# Refining a nanobody against ribosomal protein bS16

An arginine stands on a strand of bS16, a protein of the bacterial small ribosomal subunit. Its long side chain offers a binder a positive charge, hydrogen bond donors and a surface to lean on. Here its partner is a 126-residue nanobody.

Target sequence: MVIVRLARGGSKKRPFFNIHVCDSRTRRDGRFIERLGYYNPVAAGQATRLVVDLERLAFWQSNGAQLSDTVARLVKEFKAQPAAEAPAAE

Starting nanobody: QVQLVESGGGLVQAGGSLRLSCAVSGRTFGGKPRGWFRQAPGKEREFVATINSNGSETLYADSVKGRFTISRDTAKNMVFLQMNSLKIEDTALYYCAVDSVSNDYIDPNDGAYDYWGQGTQVTVSS

Structure prediction before any mutation:
């Protein structure tokens, strides 16, 4: 089963999370198929708090991927943000 | 396979200049953000500069503002770092990085970048 979930990223000193497409049956090493974004709950200054690649997310959802509850909430939060760096209408 | 290859490092006198290059192969990444980071021995990796898709937005660490310039050549899938007025404190291994998921955002946090080169050494002598 393909799921989209948070995985701990980078430094152990600060929380930082990647949004990963994973196979839920592969619990041994926490491998992921694709990175869809990131979530930095302590972002400050110029750092970005939340990024989601909505096009790739839609692709995986159309192929049956399930979102964890936390990822679903973050995706809703991302979609509700008013122009966080003016998304281009091109 | 995606590869980022930095070049242009070397030994330079304080006050001198170097130009670093980073070639990206295996995937174009289009306009995804590019960044330069550096790590001196015994220190954590630190942010140097980042640039967005068309070069319209850049961000620099305070320690390099006015001395370093990031630029890119999208047609050649390359990113550059012009380093002027080099100081001994700039001695480090310099890494090129790509953020594969952001569009127009630029981010000083190295956690945002998921593809990295092996680094090129810059050594500034007195």

Numbering runs sequentially along each chain, without an antibody scheme. Every structure and outcome below is computed, and none has been confirmed by experiment.

That arginine is target R35. In the starting model, the nanobody's CDR3 loop meets it with a salt bridge from D114, backbone hydrogen bonds from G111 and A112, and packing from V101. Nearby, binder D107 hydrogen bonds to target Y38.

Each candidate carries replacements chosen by a script and is compared with its parent, the best design so far. Replacements are always in the nanobody.

## I106V

Q: What is the predicted effect of I106V on binding?

A: About neutral, so the parent stays. I106, in CDR3, only grazes target Q46 and T48, and valine does the same. The carbon it gives up probably contributes little to the interface.

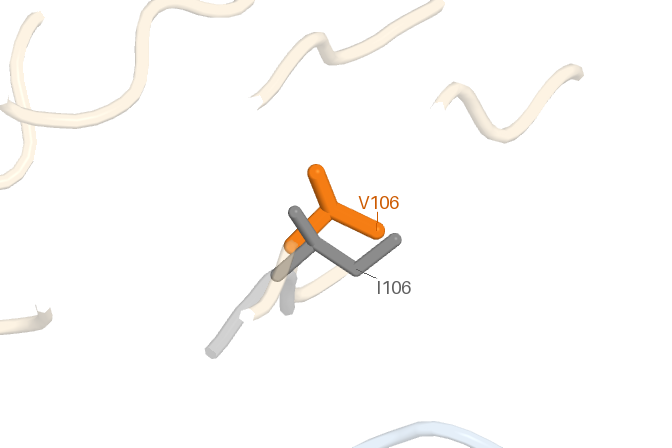
I106V is shown with the old side chain gray and the new one orange; target residues, blue in close-ups, are too distant to appear here. The close-ups each come from a single predicted structure, whose polar contacts are dashed; a bond that most other predictions lack is treated as absent in the text.

## D107R and A112Y

Q: Should the candidate with D107R and A112Y bind worse than its parent?

A: Yes, far worse by prediction. In the parent, D107 hydrogen bonds to target Y38 and the backbone of T48, while binder A112 rests against that same tyrosine. The candidate cannot be placed reliably on the target. Reversed charge, added bulk or both could be responsible.

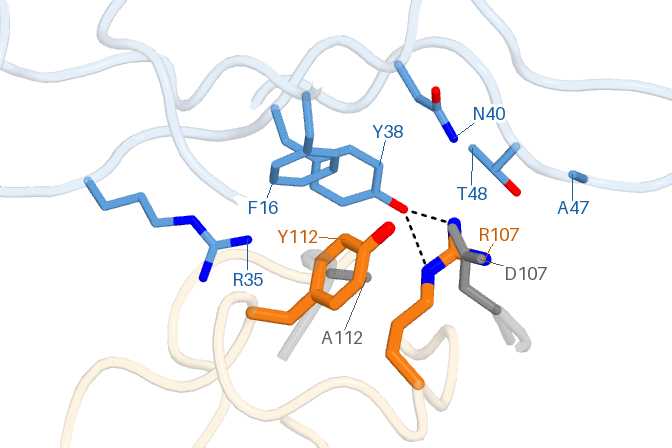
D107R and A112Y appear with target F16, R35, Y38, N40, A47 and T48.

## D107L and D114W

Q: In which direction do D107L and D114W push predicted binding?

A: Sharply downward. Leucine's side chain cannot make the hydrogen bonds of D107, and tryptophan cannot replace the salt bridge from D114 to target R35. No dependable complex emerges, and the costs of losing these two CDR3 aspartates cannot be separated.

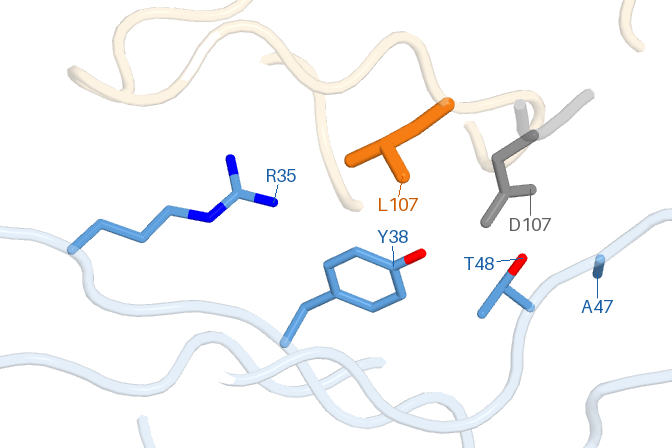
D107L is shown with target R35, Y38, A47 and T48.

## V101F

Q: Does V101F weaken or strengthen the modelled association?

A: It weakens it greatly. V101, in CDR3, lies along the target strand from R35 through L36 and G37 to Y38. With phenylalanine there, the nanobody's position becomes uncertain. This replacement comes alone, so the loss belongs to it, plausibly because an aromatic ring is too large for a spot that fits valine.

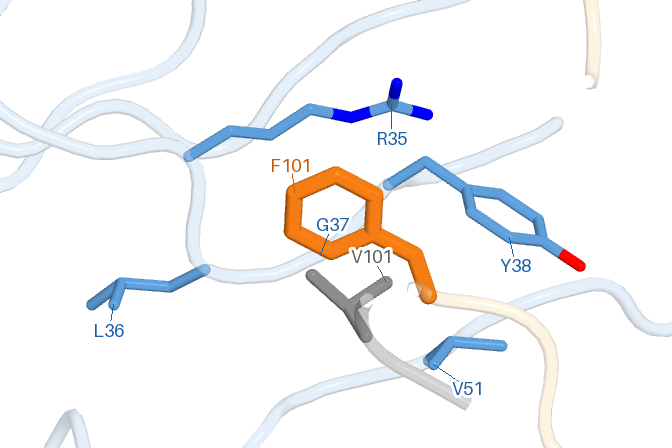
V101F appears beside target R35, L36, G37, Y38 and V51.

## E57D and D107A

Q: Do E57D and D107A improve the expected affinity?

A: No, it drops steeply. E57, in CDR2, has no lasting contact with the target, whereas alanine at 107 removes the carboxylate that engages target Y38 and T48. The candidate finds no convincing fit. D107A is the likelier cause, though the pair does not isolate it.

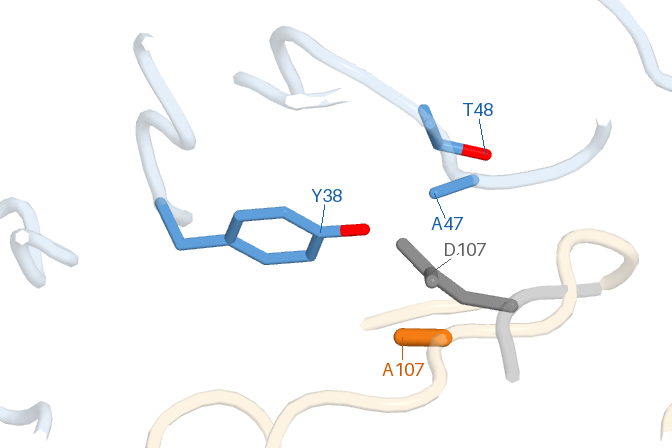
D107A is drawn with target Y38, A47 and T48.

## S102D and G111D

Q: Is the candidate with S102D and G111D an upgrade or a downgrade?

A: A large predicted downgrade. In the parent's CDR3, S102 brushes target Y38 and V51, and binder G111 hydrogen bonds through its backbone to target R35. Both replacements add negative charge to an already acidic loop. With no trustworthy placement of the candidate, the contacts leave the cause open.

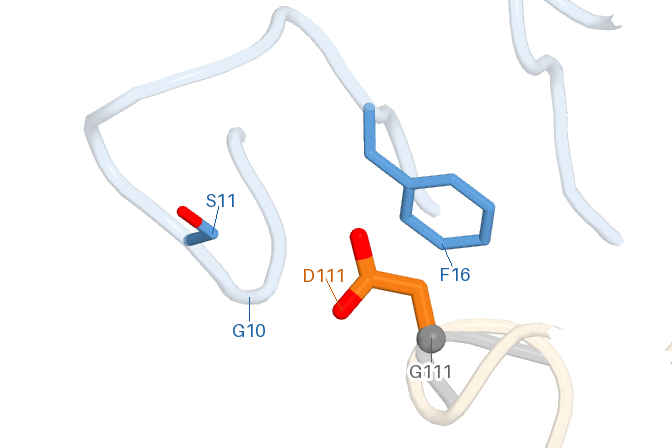
G111D, laid onto the parent's pose, is shown with target G10, S11 and F16.

## Y105E and D107T

Q: What effect do Y105E and D107T have on computed binding?

A: A strongly negative one. Y105, in CDR3, packs against target V51, A84 and E85 and hydrogen bonds to the A84 backbone. Glutamate would trade that ring for a negative charge near E85, while threonine may miss the partners of binder D107. Either could explain why the complex is no longer well defined.

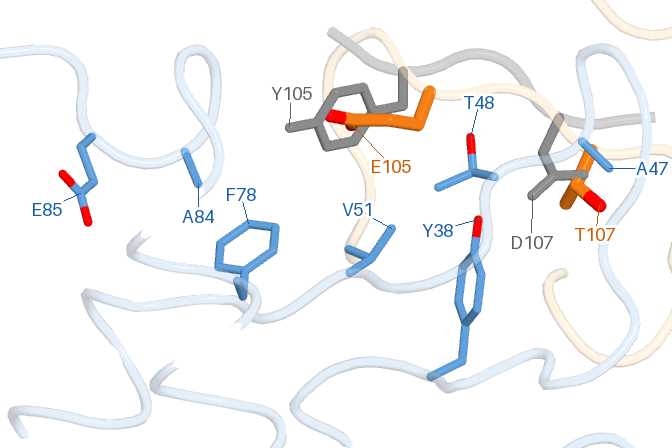
Y105E and D107T appear with target Y38, A47, T48, V51, F78, A84 and E85.

## Y105L and A112F

Q: Should Y105L with A112F bind worse than the parent?

A: Yes, it is expected to bind much worse. Leucine keeps position 105 hydrophobic but lacks tyrosine's flat ring and hydroxyl. Phenylalanine puts a large group where A112 sits close to target R35 and Y38. Lost packing and crowding are both plausible, but the modelled geometry is too uncertain to decide.

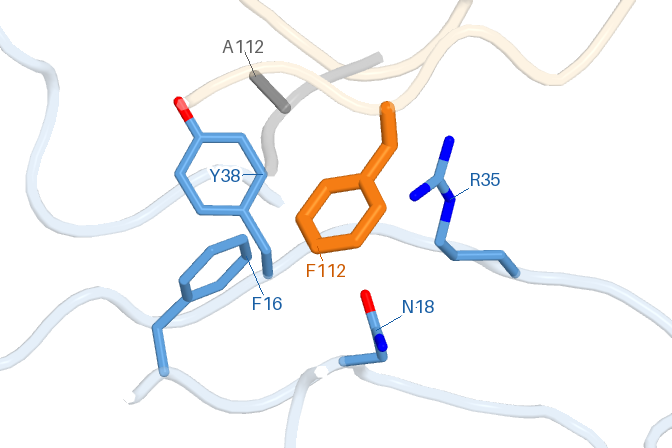
A112F is shown among target F16, N18, R35 and Y38.

## G111L

Q: Which way does G111L move predicted binding?

A: Far downward. G111 meets target R35 through its backbone, and leucine adds bulk while restricting the shapes that backbone can adopt. In this parent, the change leaves the nanobody without a reliable bound position. The contacts do not show why.

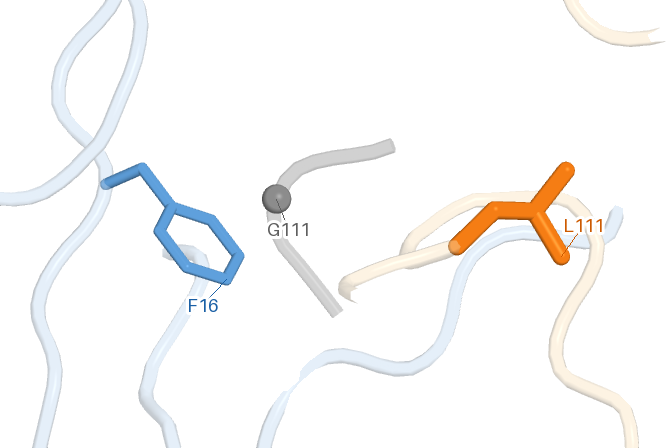
G111L, overlaid on the parent's pose, is drawn with target F16.

## V101T and D114N

Q: Do V101T and D114N weaken or strengthen the predicted association?

A: They weaken it. Both roughly preserve shape while changing chemistry: threonine brings a hydroxyl to valine's packing site on the target strand, and asparagine removes the charge that pairs with target R35. No clear arrangement results, suggesting that shape alone is not enough in at least one of these positions.

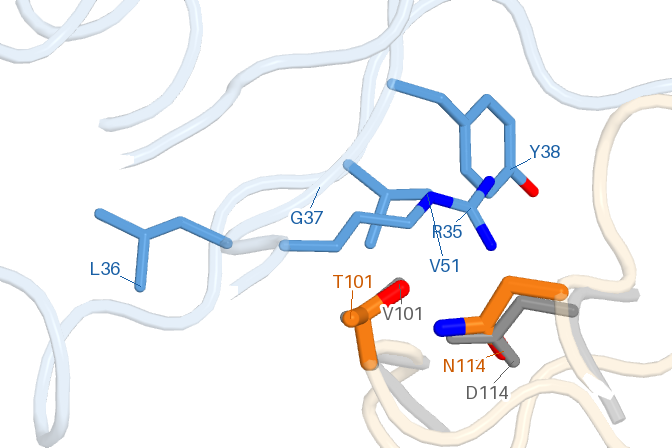
V101T and D114N appear with target R35, L36, G37, Y38 and V51.

## S100E and D107T

Q: Does computed affinity improve with S100E and D107T?

A: No, it falls a long way. S100, in CDR3, only skims target R35. A glutamate could in principle pair with that arginine, but there is no credible complex to support the idea. Losing the D107 carboxylate beside target Y38 may mask whatever S100E does.

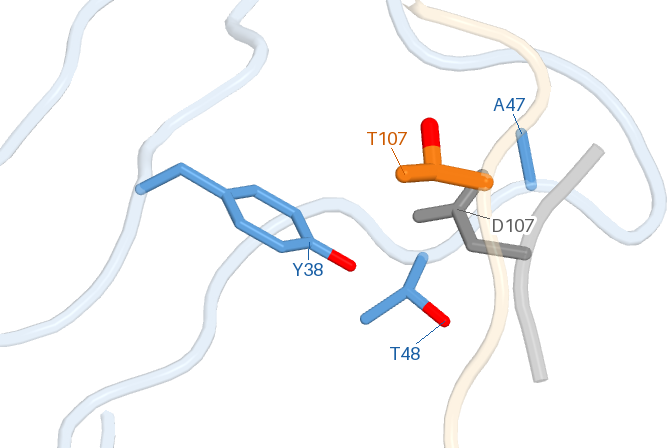
D107T is shown beside target Y38, A47 and T48.

## V101Y and D107K

Q: Do V101Y and D107K make an upgrade or a downgrade?

A: A severe downgrade in modelled binding. Tyrosine, like phenylalanine earlier, puts a ring where valine fits against the target strand. Lysine puts a long, positive donor where aspartate accepts hydrogen bonds from target Y38 and T48. Either might account for the candidate's uncertain placement.

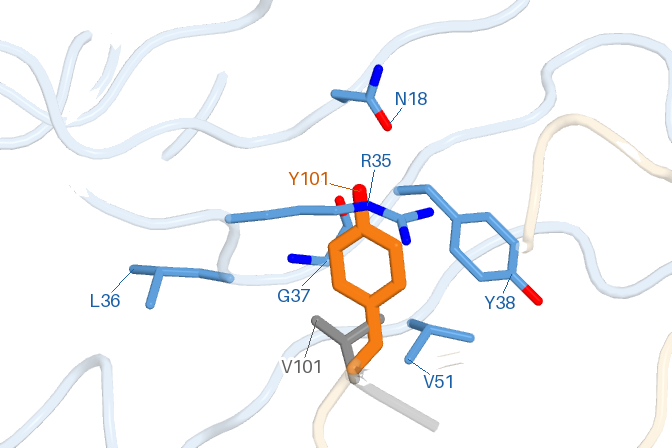
V101Y, laid onto the parent's pose, appears with target N18, R35, L36, G37, Y38 and V51.

## D107Y and G111A

Q: What is the expected effect of D107Y and G111A on binding?

A: Very negative. Tyrosine is uncharged and much larger than the aspartate nestled by target Y38, A47 and T48. Alanine adds a methyl group where the loop's backbone meets target R35. The prediction settles on no firm arrangement, and neither replacement can be blamed alone.

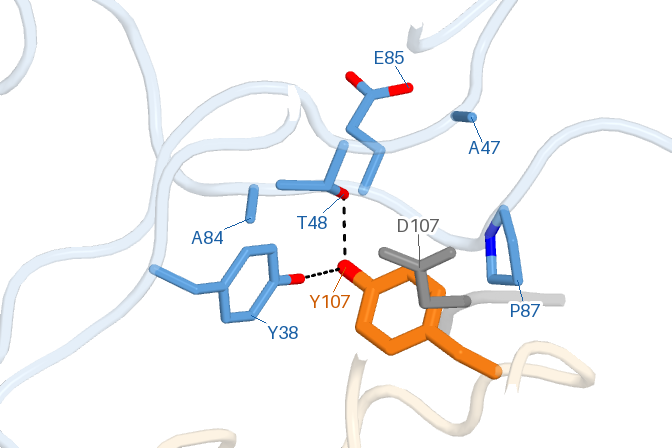
D107Y is drawn with target Y38, A47, T48, A84, E85 and P87.

## D99Y and A112P

Q: Should D99Y and A112P leave binding worse than in the parent?

A: Yes, the prediction is far worse. D99, in CDR3, makes only glancing contact with target R35 and Y38, and tyrosine would need more room. Proline at 112 constrains a piece of backbone that hydrogen bonds to target R35. Either may distort the loop, though no dependable structure confirms it. The starting design remains the parent.

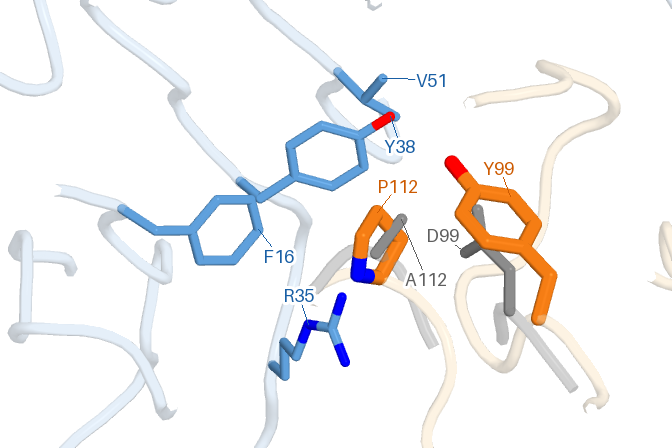
D99Y and A112P appear with target F16, R35, Y38 and V51.

## D99T and S102R

Q: In which direction do D99T and S102R push modelled binding?

A: Upward, and this candidate becomes the parent. Where S102 brushed target Y38 and V51, arginine reaches an acidic patch, lying against D53 and forming a salt bridge with E55 on a helix. Binder T99 still grazes target R35, while it and V101 both lose touch with target Y38. The new charge pair is an appealing explanation, although D99T may contribute too.

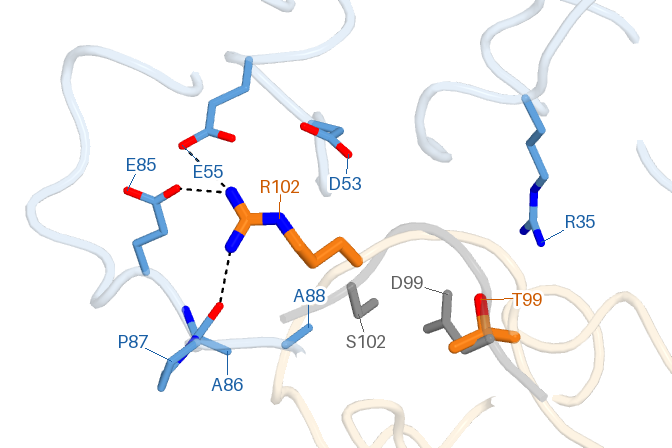
D99T and S102R are shown with target R35, D53, E55 and E85 through A88.

## R102I

Q: Does R102I weaken or strengthen the computed association?

A: It weakens it, so arginine stays. Isoleucine still rests against target D53 but cannot form the salt bridge to E55. Binder V101 gains packing against target V51, which does not make up the difference. This single replacement suggests that arginine's charge and reach matter beyond filling space.

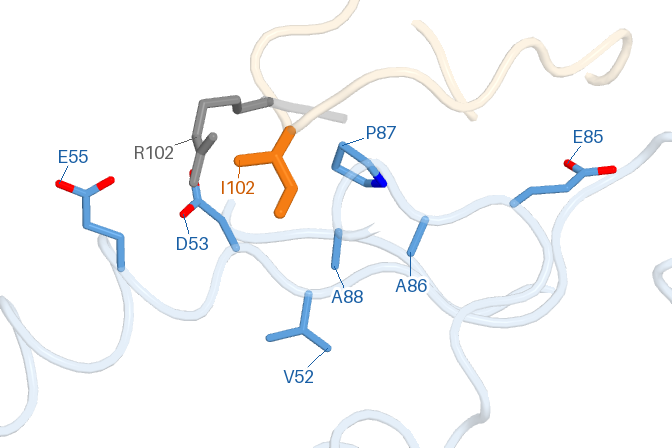
R102I appears with target V52, D53, E55 and E85 through A88.

## G111L alongside T99 and R102

Q: Does G111L improve predicted affinity in the parent carrying D99T and S102R?

A: Yes, it does, and the replacement is carried forward. Leucine keeps the backbone hydrogen bond to target R35 and adds packing against R14 and F16, whose aliphatic stem and aromatic ring suit a hydrophobic side chain. The nanobody also shifts: its N109 trades packing against target F16 for a hydrogen bond to R14, and its R102 comes up against target R56, a like charge.

The same replacement fares far worse in the starting design. Perhaps the changes at 99 and 102 permit a placement that accommodates leucine.

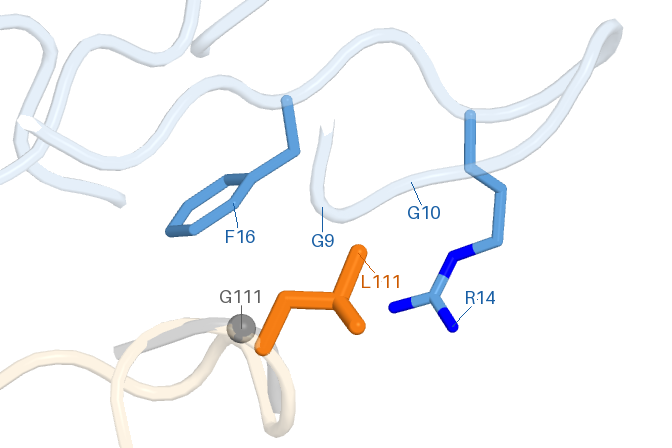
G111L is shown with target G9, G10, R14 and F16.

## D107S and L111N

Q: Is D107S with L111N an upgrade or a downgrade?

A: A major predicted downgrade, and the parent stays. Serine is uncharged and shorter than the aspartate that reaches target Y38 and T48. Asparagine is close to leucine in size but polar, and probably a poorer partner for target F16. The candidate has no well-supported bound position, and either loss could be the reason.

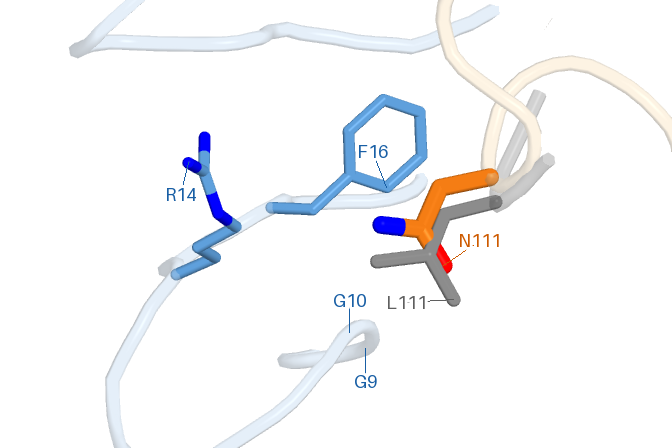
L111N is drawn with target G9, G10, R14 and F16.

## D104N and P108S

Q: What effect do D104N and P108S have on predicted binding?

A: A positive one, and both CDR3 replacements are kept. D104 has no steady partner, whereas N104 hydrogen bonds to target E85, an acid that a neutral amide should suit better. P108 leans on target Q46 and A47; serine stays against Q46 and hydrogen bonds to its backbone through both side chain and main chain.

Elsewhere, binder R102 leaves target R56 to pack and form a salt bridge with target D53, and binder S53 gains a hydrogen bond to the backbone of target A88. The gain cannot be divided between the two replacements.

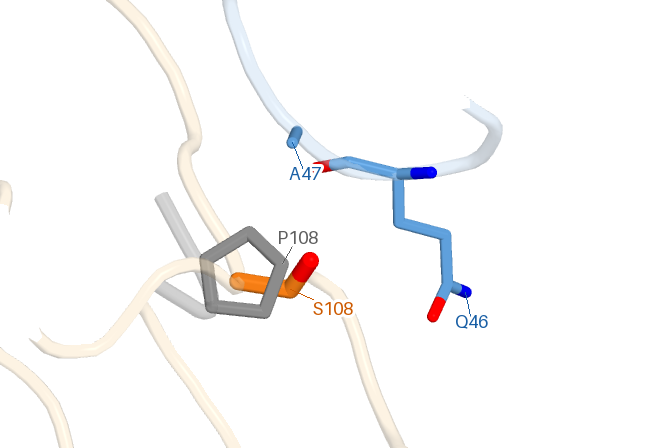
P108S appears beside target Q46 and A47.

## The design with D99T, S102R, D104N, P108S and G111L

This last candidate is the best overall. Its predicted binding is far better than that of the start, and its modelled interface carries moderate confidence.

Final nanobody: QVQLVESGGGLVQAGGSLRLSCAVSGRTFGGKPRGWFRQAPGKEREFVATINSNGSETLYADSVKGRFTISRDTAKNMVFLQMNSLKIEDTALYYCAVTSVRNNYIDSNDLAYDYWGQGTQVTVSS

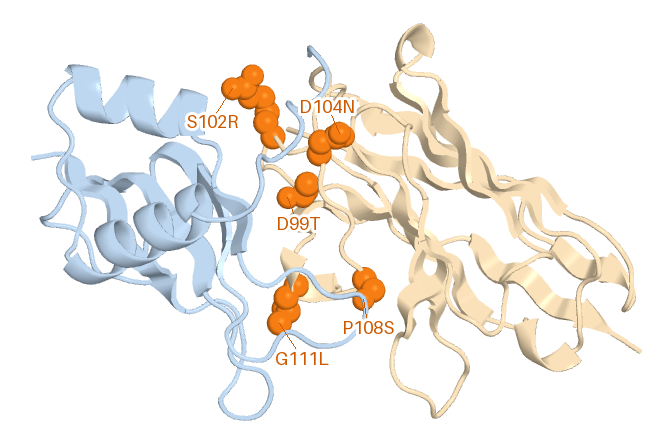
The whole final complex shows the target in pale blue and the nanobody in pale orange, with side chains that differ from the start as orange spheres.

## What bS16 wants from a binder

The predictions favor a CDR3 fitted closely to the target strand from R35 to Y38. On the binder, that means a compact hydrophobic valine at 101, a small alanine at 112, an aspartate at 114 to pair with target R35, and an aspartate at 107 to hydrogen bond with target Y38 and T48. Binder Y105 supplies an aromatic ring against target T48, V51, F78 and A84.

Around that core, they favor a long, positive side chain at 102 for target D53, E55 and E90, a neutral amide at 104 for target E85, and a small polar residue at 108 for the backbone of target Q46. Leucine at 111 suits target R14 and F16, but helps here only once T99 and R102 are present. Position 106 accepts isoleucine or valine.

The predictions argue against an aromatic ring at 101 and against trading the arginine at 102 for isoleucine. Paired replacements give less direct warnings against bulky residues or proline at 112, polar residues at 111, and losing Y105 or D114. D107 is never replaced alone, but every candidate without it fares far worse, so the predictions favor keeping it and seeking new contacts around the rim of the site.